# A nanobody against a 4Fe-4S domain-containing protein from Chloroflexota

The target was a 4Fe-4S domain-containing protein from Chloroflexota: MSDNDLLCHGFTITHVLDCLADPTKNRVIAEFSNDISPVFPYLNAILPNLMYNPGANTVTIKREWRILTFYPHVAVMAKVDGAEDAAVQLEWFQDLCNDTWQQREEISPCHEKRKLLGPLDVYRLLPKLNCKACGEATCMAFAFGLLLGSHHLSECARLQENAFVEGGRRLAELLG

The starting nanobody, numbered sequentially along its chain, was: EVQLVESGGGLVQAGGSLRLSCVASGISSRLFNMAWYRQPPGNERDWVATILILKTEYADSVKGRFTVSRDNAKNTLYLQMNSLEPEDTATYYCWDKYREIWGQGTLVTVSS

Modelled complex:
């Protein structure tokens, strides 16, 4: 059994502000009792939709309409439904941090900002057979679907064939 | 990006056993904080079991009958269901808590 220390020890909501972008929502600010940023490279490695900025030492997570930005000691949560909603998001993030931290020896941390992929980067690694089995007319359309989240790699069975398996492996690394 | 696919559902007599599988695909090969839920016909999804780092947790209704386990080499989560009862009839889903991904579900029908 490896280390099961807790990283995030707690938080306090300090500000509940109007959300300038949506007056029906709030921007809520909270402070963590300790530096939580050691977990950020690990979160970056396991959460495909997380935006990690190592220069600013921040992570940003979108949960539905909410935009949650976490700094070493601070959370700024935009488009939340008040302090009660923000507390739910903070508890979720605290649990995420602590669960990830306890498993960190099983995770290869990623200390770099994730590369932004374009459709051609994805297409280059697909079989390019345009077989339509995935439901799209072309592999280029499938590449767009992969980037937009409307498709998954498993929908292209051809990636299991020997000629295409390396492209599939590479796509799994890049997309997830 | 992780996809989850359940399998192993089917028709089984009361008192019987069934093993469900949930296969994860994606760049990350490990299942971290996973759970099984079930949705009985006409009802909401109910929590069944959670796999944690050091131990598993079970709903009271399945304790002693169901066992969750994980095979990291195969990126697979298992649910072993023994002593099945008609009340266990449901569509069973695996769920990745922090990636917020549900599988498609696999139907389990327990006949009396």
């Amino acid at each position: 059994m490896s280390d099961n220390d807790l990283l995030c020890h707690g938080f306090t909501i300090t500000h509940v502000l109007d959300c300038l972008a949506d007056p029906t929502k709030n921007r809520v600010i909270a402070e963590f009792s300790n530096d939580i940023s050691p977990v950020f490279p690990y979160l970056n490695a396991i959460l495909p939709n997380l935006m990690y900025n190592p220069g600013a030492n921040t992570v940003t997570i979108k949960r539905e309409w909410r935009i949650l930005t976490f700094y070493p000691h601070v959370a700024v949560m935009a488009k939340v439904d008040g302090a009660e909603d923000a507390a739910v998001q903070l508890e979720w993030f605290q649990d995420l941090c602590n669960d990830t931290w306890q498993q960190r020896e099983e995770i290869s941390p990623c200390h770099e900002k994730r590369k932004l992929l374009g459709p051609l980067d994805v297409y280059r690694l697909l079989p390019k057979l345009n077989c339509k089995a995935c439901g799209e007319a072309t592999c280029m359309a499938f590449a767009f679907g992969l980037l937009l989240g409307s498709h998954h790699l498993s929908e292209c069975a051809r990636l299991q064939e020997n000629a295409f398996v390396e492209g599939g492996r590479r796509l799994a690394e890049l997309l997830g | 990006e992780v996809q989850l696919v359940e399998s192993g559902g089917g028709l089984v007599q009361a008192g019987g056993s069934l093993r469900l599988s949930c296969v994860a695909s994606g760049i990350s090969s490990r299942l971290f904080n996973m759970a099984w839920y079930r949705q009985p016909p006409g009802n909401e999804r109910d929590w069944v079991a959670t796999i944690l780092i050091l131990k598993t947790e079970y709903a009271d209704s399945v304790k002693g009958r169901f066992t969750v386990s994980r095979d990291n080499a195969k990126n697979t989560l298992y649910l072993q269901m023994n002593s099945l009862e008609p009340e266990d009839t449901a569509t069973y889903y695996c769920w990745d808590k922090y990636r917020e991904i549900w599988g498609q579900g696999t139907l389990v029908t327990v006949s009396s």

All structures and binding effects described here were computed, and none was measured.

## Trial 1

The starting nanobody, the first template, received Ile27Asp in CDR1, Leu54Val in CDR2 and Glu100Asp in CDR3. Ile27 had grazed target Glu173 and Leu174, Leu54 had touched target Met1, and Glu100 had formed a salt bridge with target Arg63.

The result was a large predicted loss, and the template was retained. The variant could not be placed reliably, leaving no contacts to explain why.

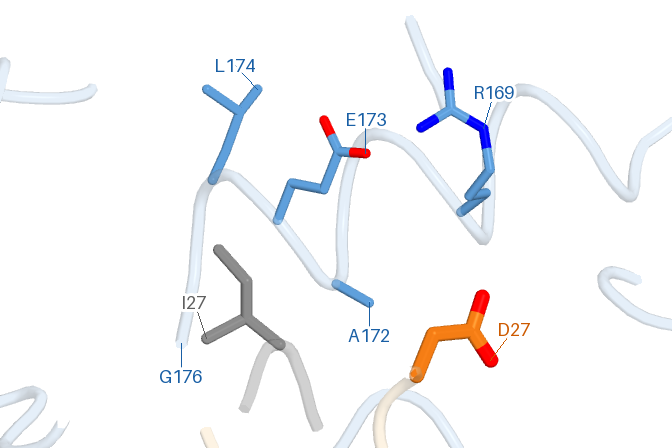
Ile27Asp is overlaid on the template's pose, with the old side chain gray, the new one orange, and target residues including Glu173 and Leu174 blue. These views use one predicted model apiece and draw its polar contacts as dashes; some don't hold up in repeat predictions, and the text doesn't count them.

## Trial 2

Ile27Phe, Phe32Leu and Leu54Asn were combined. Ile27 and Leu54 had the contacts just described, while Phe32 in CDR1 had rested against target Ile46 and Ile107.

A predicted gain made this the template. The pose shifted: Phe27 met target Ala45, Ile46, Leu47, Pro48 and Arg114, Leu32 met target Ile46 and Gln103, and Asn54 had no stable partner. Binder Lys97 gained a salt bridge with target Asp95. The largely nonpolar patch plausibly suited an aromatic ring, but no mutation could be credited individually.

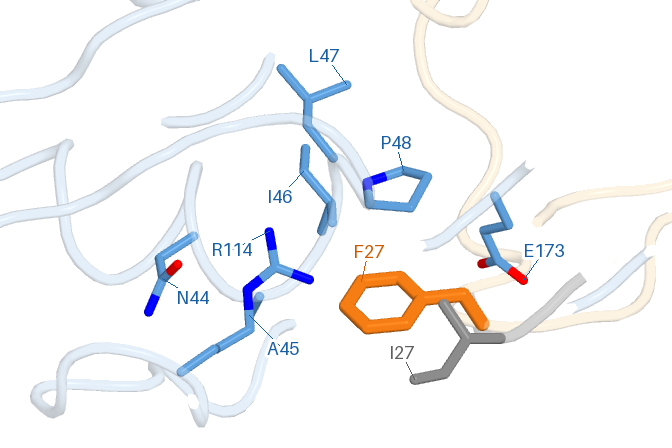
Ile27Phe is shown with target Ala45, Ile46, Leu47, Pro48 and Arg114.

## Trial 3

Arg30Val replaced a CDR1 arginine that had formed a salt bridge with target Glu106 and a hydrogen bond to its backbone.

The mutation brought a predicted gain and was carried forward. Val30 lay against target Ile107, while binder Leu32 lost touch with target Ile46. In this template, a compact hydrophobic contact may have outweighed a charged pair competing with water.

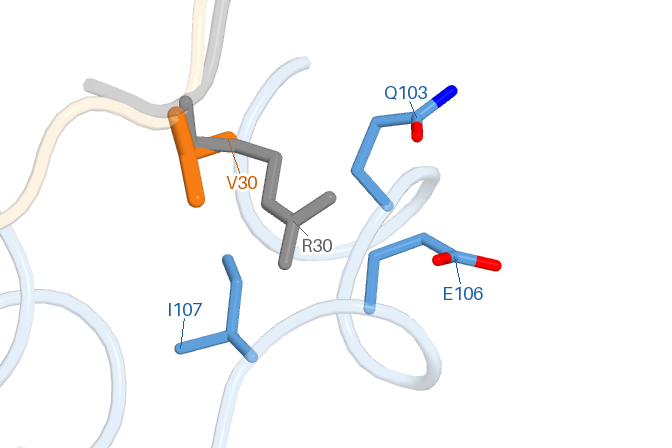
Arg30Val is shown with target Gln103, Glu106 and Ile107.

## Trial 4

Val30Gly and Glu100Asp altered the binder's partners for target Ile107 and Arg63, respectively.

The pair was discarded after a large predicted loss. No dependable pose emerged. Glycine removes a side chain and aspartate shortens the reach of a charge, but their roles could not be separated.

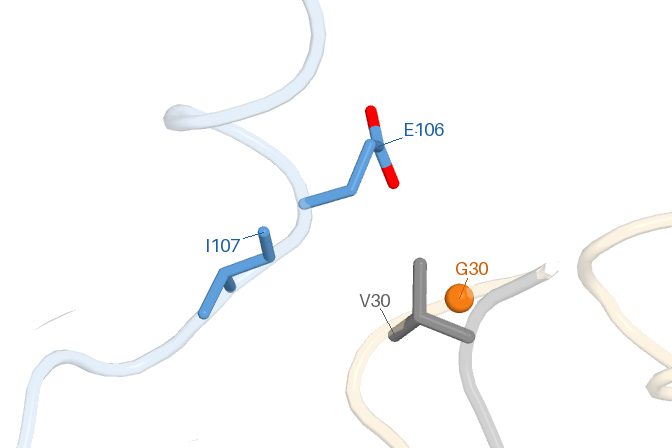
Val30Gly is overlaid on the template's pose beside target Glu106 and Ile107.

## Trial 5

Leu32Trp and Asn33Arg changed adjacent CDR1 residues. Leu32 had touched target Thr100 and Gln103, and Asn33 had just reached target Asp99.

A predicted loss left the template in place. Trp32 contacted target Ile46, Leu96, Asp99 and Gln103, and Arg33 formed a salt bridge with that aspartate. These additions may not have repaid the cost of accommodating two bulky side chains.

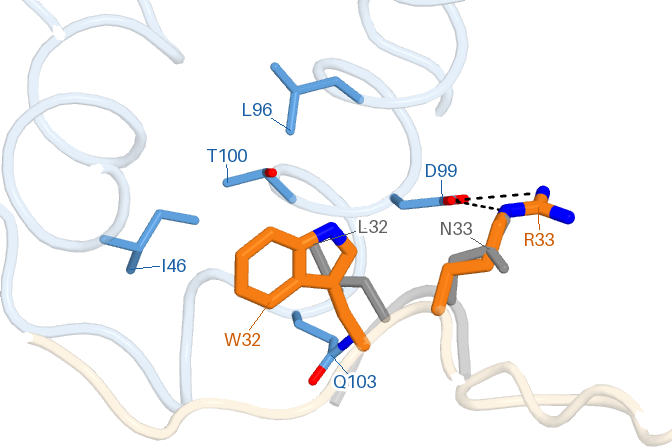
Leu32Trp and Asn33Arg are shown with target Ile46, Leu96, Asp99, Thr100 and Gln103.

## Trial 6

CDR2 received Leu52Gly and Ile53Leu. Leu52 had lacked a consistent partner, whereas Ile53 had leaned on target Gln102 and Gln103.

Both entered the template with a predicted gain. Leu53 kept both glutamine contacts and added target Asp99, while Gly52 made no lasting contact. Leucine's different branching, glycine's flexibility, or both may have settled the loop against the target helix.

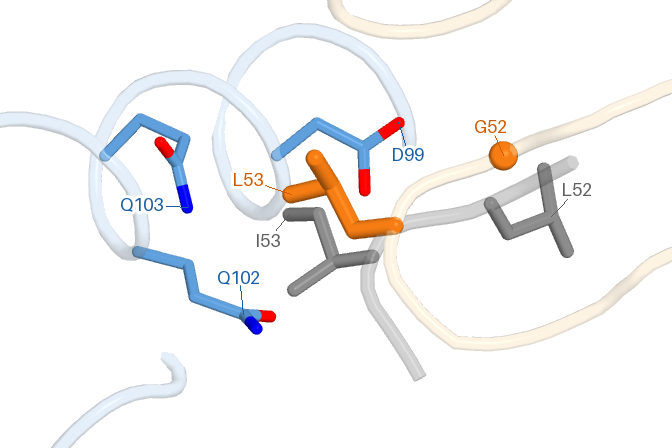
Ile53Leu and Leu52Gly are shown with target Asp99, Gln102 and Gln103.

## Trial 7

Ser28Pro in CDR1 accompanied Leu53Ala. Ser28 had contacted target Ile46, and Leu53 had spanned target Asp99, Gln102 and Gln103.

The combination gave a predicted loss and was dropped. Pro28 only brushed target Ala45 and Ile46, and binder Val30 lost a contact it had acquired with the latter. Ala53 kept leucine's partners. Proline's rigidity or alanine's smaller surface may have outweighed new hydrogen bonds from binder Leu32 and Asn33.

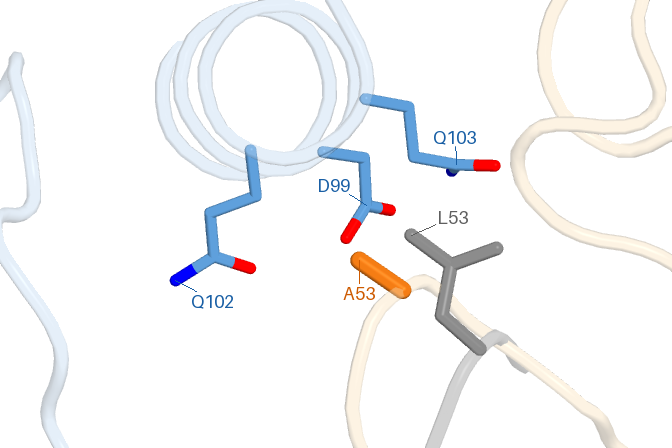
Leu53Ala is shown with target Asp99, Gln102 and Gln103.

## Trial 8

Gly26Asn in CDR1 was paired with Lys97Val in CDR3. Gly26 had grazed target Gly176, and Lys97 had formed the salt bridge with target Asp95.

Neither was kept, as a predicted loss followed. Asn26 found no stable partner, and Val97 scarcely reached target Trp92. Binder Phe27 also lost target Ala45 and Arg114, and binder Val30 lost target Ile46, so the cause may have been a disturbed CDR1 as much as the missing charge.

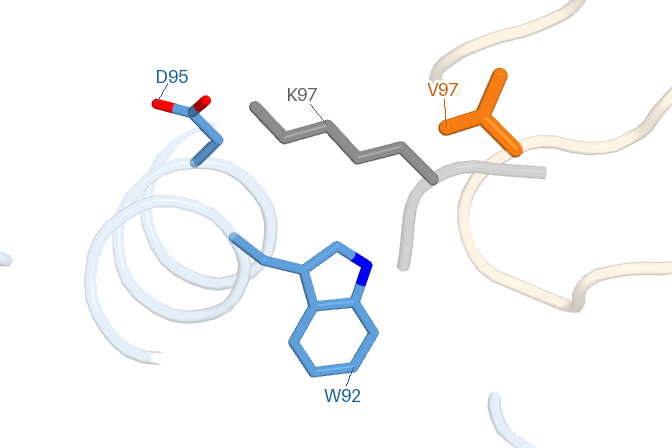
Lys97Val is shown with target Trp92 and Asp95.

## Trial 9

CDR1 received Phe27Trp, Leu32Tyr and Asn33Gly. Phe27 had covered target Ala45 through Pro48 and Arg114. Leu32 had touched target Asp99, Thr100 and Gln103, and Asn33 had skimmed that aspartate.

The predicted loss was large, and the template stood. Trp27 kept the same partners, Tyr32 reached target Ile46 and hydrogen-bonded to target Thr100, and Gly33 had no lasting contact. Binder Val30 lost target Ile46, suggesting that the larger rings had disrupted the loop's fit.

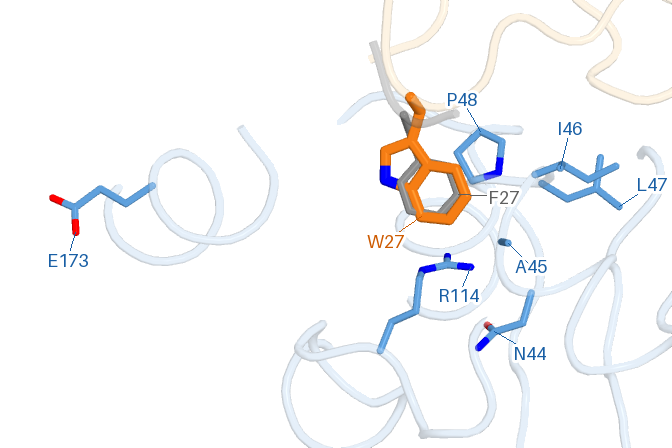
Phe27Trp is shown with target Ala45, Ile46, Leu47, Pro48 and Arg114.

## Trial 10

Val30Ile was combined with Tyr98Gln in CDR3. Val30 had touched target Ile46 and Ile107. Tyr98 had lain along target Trp92, Asp95, Leu96 and Asp99, hydrogen-bonding to Asp99 and the backbone of Asp95 and Leu96.

A large predicted loss ruled the pair out. Ile30 contacted target Glu106 instead, while Gln98 touched target Ile46 and Leu96 and hydrogen-bonded to target Gln103. Glutamine probably could not reproduce tyrosine's combination of a broad ring and well-placed hydrogen bonds.

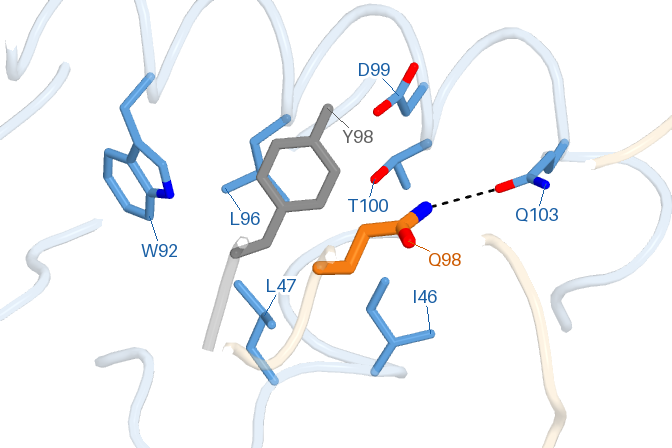
Tyr98Gln is shown with target Ile46, Trp92, Leu96, Asp99 and Gln103.

## Trial 11

Val30Arg restored the original arginine where valine had contacted target Ile46 and Ile107.

Predicted binding was essentially unchanged, and valine stayed. Arg30 hydrogen-bonded to target Gln103 and rested on target Glu106, while binder Leu32 lost target Thr100. Polar contacts apparently substituted for nonpolar ones, suggesting that valine's earlier advantage depended on its surroundings.

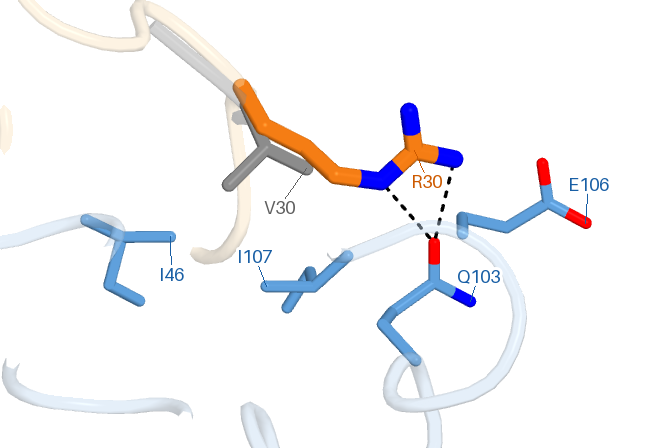
Val30Arg is shown with target Ile46, Gln103, Glu106 and Ile107.

## Trial 12

Ser28Ile, Leu53Tyr and Tyr98Val altered all three CDRs. Ser28 had touched target Ile46, Leu53 had met target Asp99, Gln102 and Gln103, and Tyr98 had followed the target helix from Trp92 to Asp99.

The variant showed a large predicted loss and was set aside. In a shifted pose, Ile28 met target Ala45 and Ile46, Tyr53 kept only the glutamines, and Val98 touched only target Ile46. Losing Tyr98's hydrogen bonds and packing was a likely cause, though not an isolated one.

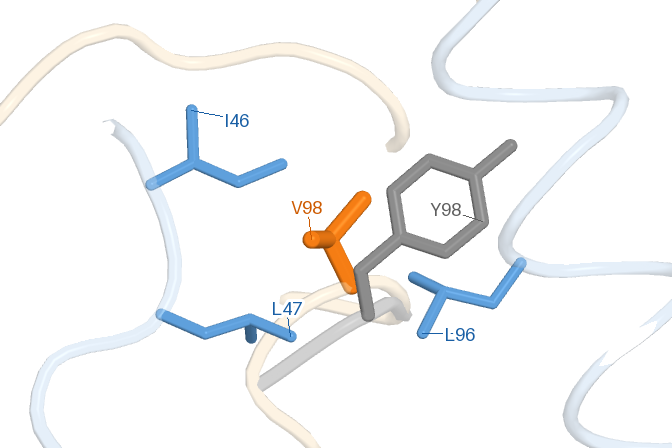
Tyr98Val is shown with target Ile46, Leu47 and Leu96, the template overlaid on the variant's pose.

## Trial 13

Phe27Ile, Lys97Tyr and Glu100Asp were introduced together. Phe27 had covered the patch around target Ile46, while Lys97 and Glu100 had paired with target Asp95 and Arg63.

No appreciable change was predicted, so the template remained. Ile27 touched target Glu173, Tyr97 lay against target Trp92, and Asp100 had no regular partner. The new aromatic contact may have offset the losses, or the patch and both salt bridges may have contributed less than their appearance suggested.

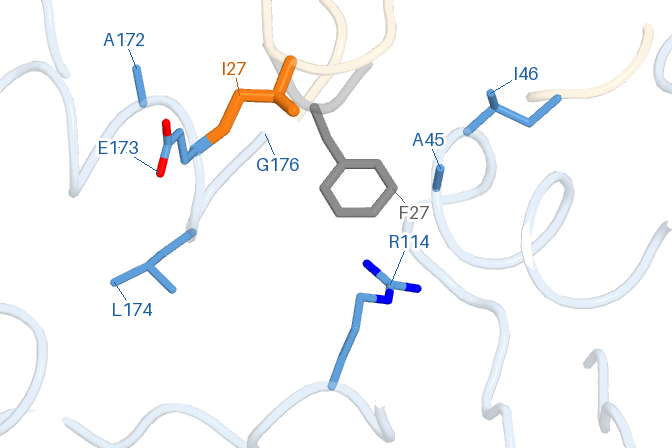
Phe27Ile is shown with target Ala45, Ile46, Arg114 and Glu173.

## Trial 14

The mutations were Val30Trp, Tyr98Leu and Arg99Met. Val30 had touched target Ile46 and Ile107, Tyr98 had engaged the helix around target Leu96, and Arg99 in CDR3 had hydrogen-bonded to the backbone of target Ile46.

This produced a large predicted loss, and nothing was carried forward. Without a credible pose the cause remained uncertain, although the result matched those of the other variants lacking Tyr98.

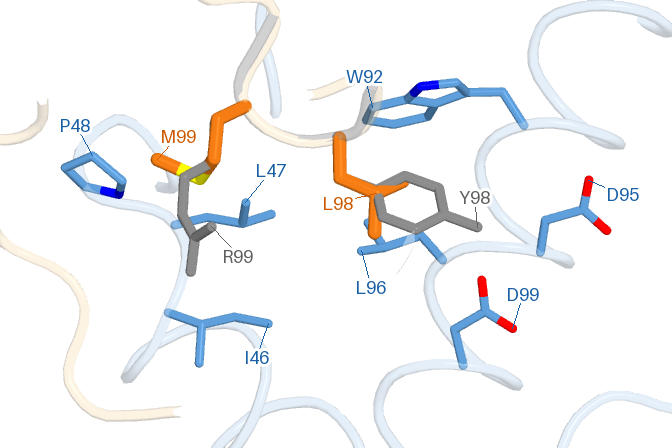
Tyr98Leu and Arg99Met are overlaid on the template's pose near target Ile46, Trp92, Asp95, Leu96 and Asp99.

## Trial 15

Leu32Phe returned the starting residue to a site where leucine had contacted target Asp99, Thr100 and Gln103.

The reversion caused a predicted loss, and leucine was retained. Phe32 kept those partners and added target Ile46 and Ile107, but binder Val30 lost target Ile46. The ring may have crowded its neighbor, consistent with the losses in variants carrying tryptophan or tyrosine here.

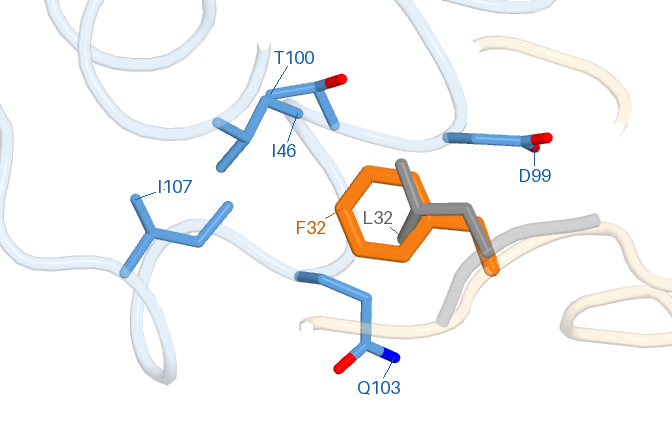
Leu32Phe is shown with target Ile46, Asp99, Thr100, Gln103 and Ile107.

## What the predictions favored

The best design came from trial 6 and showed a large predicted gain over the start. It carried Ile27Phe, Arg30Val, Phe32Leu, Leu52Gly, Ile53Leu and Leu54Asn, and its interface was modelled with confidence.

Its sequence was: EVQLVESGGGLVQAGGSLRLSCVASGFSSVLLNMAWYRQPPGNERDWVATIGLNKTEYADSVKGRFTVSRDNAKNTLYLQMNSLEPEDTATYYCWDKYREIWGQGTLVTVSS

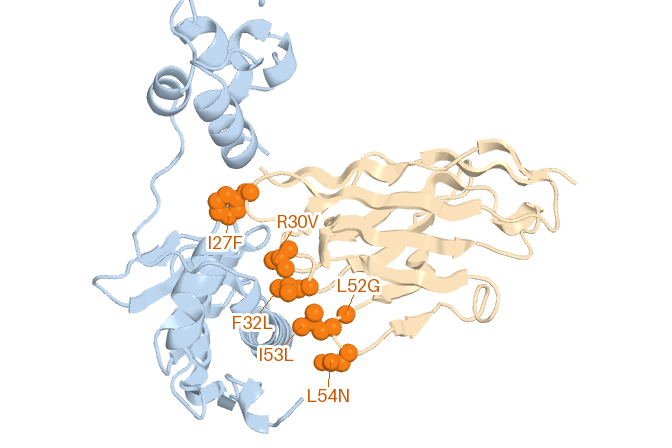
The final complex is shown with the target pale blue, the binder pale orange, and side chains differing from the start as orange spheres.

The predictions favored tyrosine at binder position 98, packed and hydrogen-bonded along the target helix from Trp92 to Asp99. Every replacement came with a large predicted loss, though always alongside other mutations. Farther along that helix, they favored leucine at binder positions 32 and 53, the latter accompanied by Gly52 and by Asn54, which hydrogen-bonded to target Gln102.

Around target Ile46, the favored binder placed nonpolar Phe27 and Val30, a small Ser28, and Arg99 as a hydrogen-bond donor, although arginine served about equally at position 30. Binder Lys97 and Glu100 supplied salt bridges, yet could be replaced together with Phe27 without appreciable predicted cost.

The predictions argued chiefly against removing binder Tyr98 or placing an aromatic ring at binder position 32, where a moderate aliphatic side chain fared better even when a ring touched more of the target.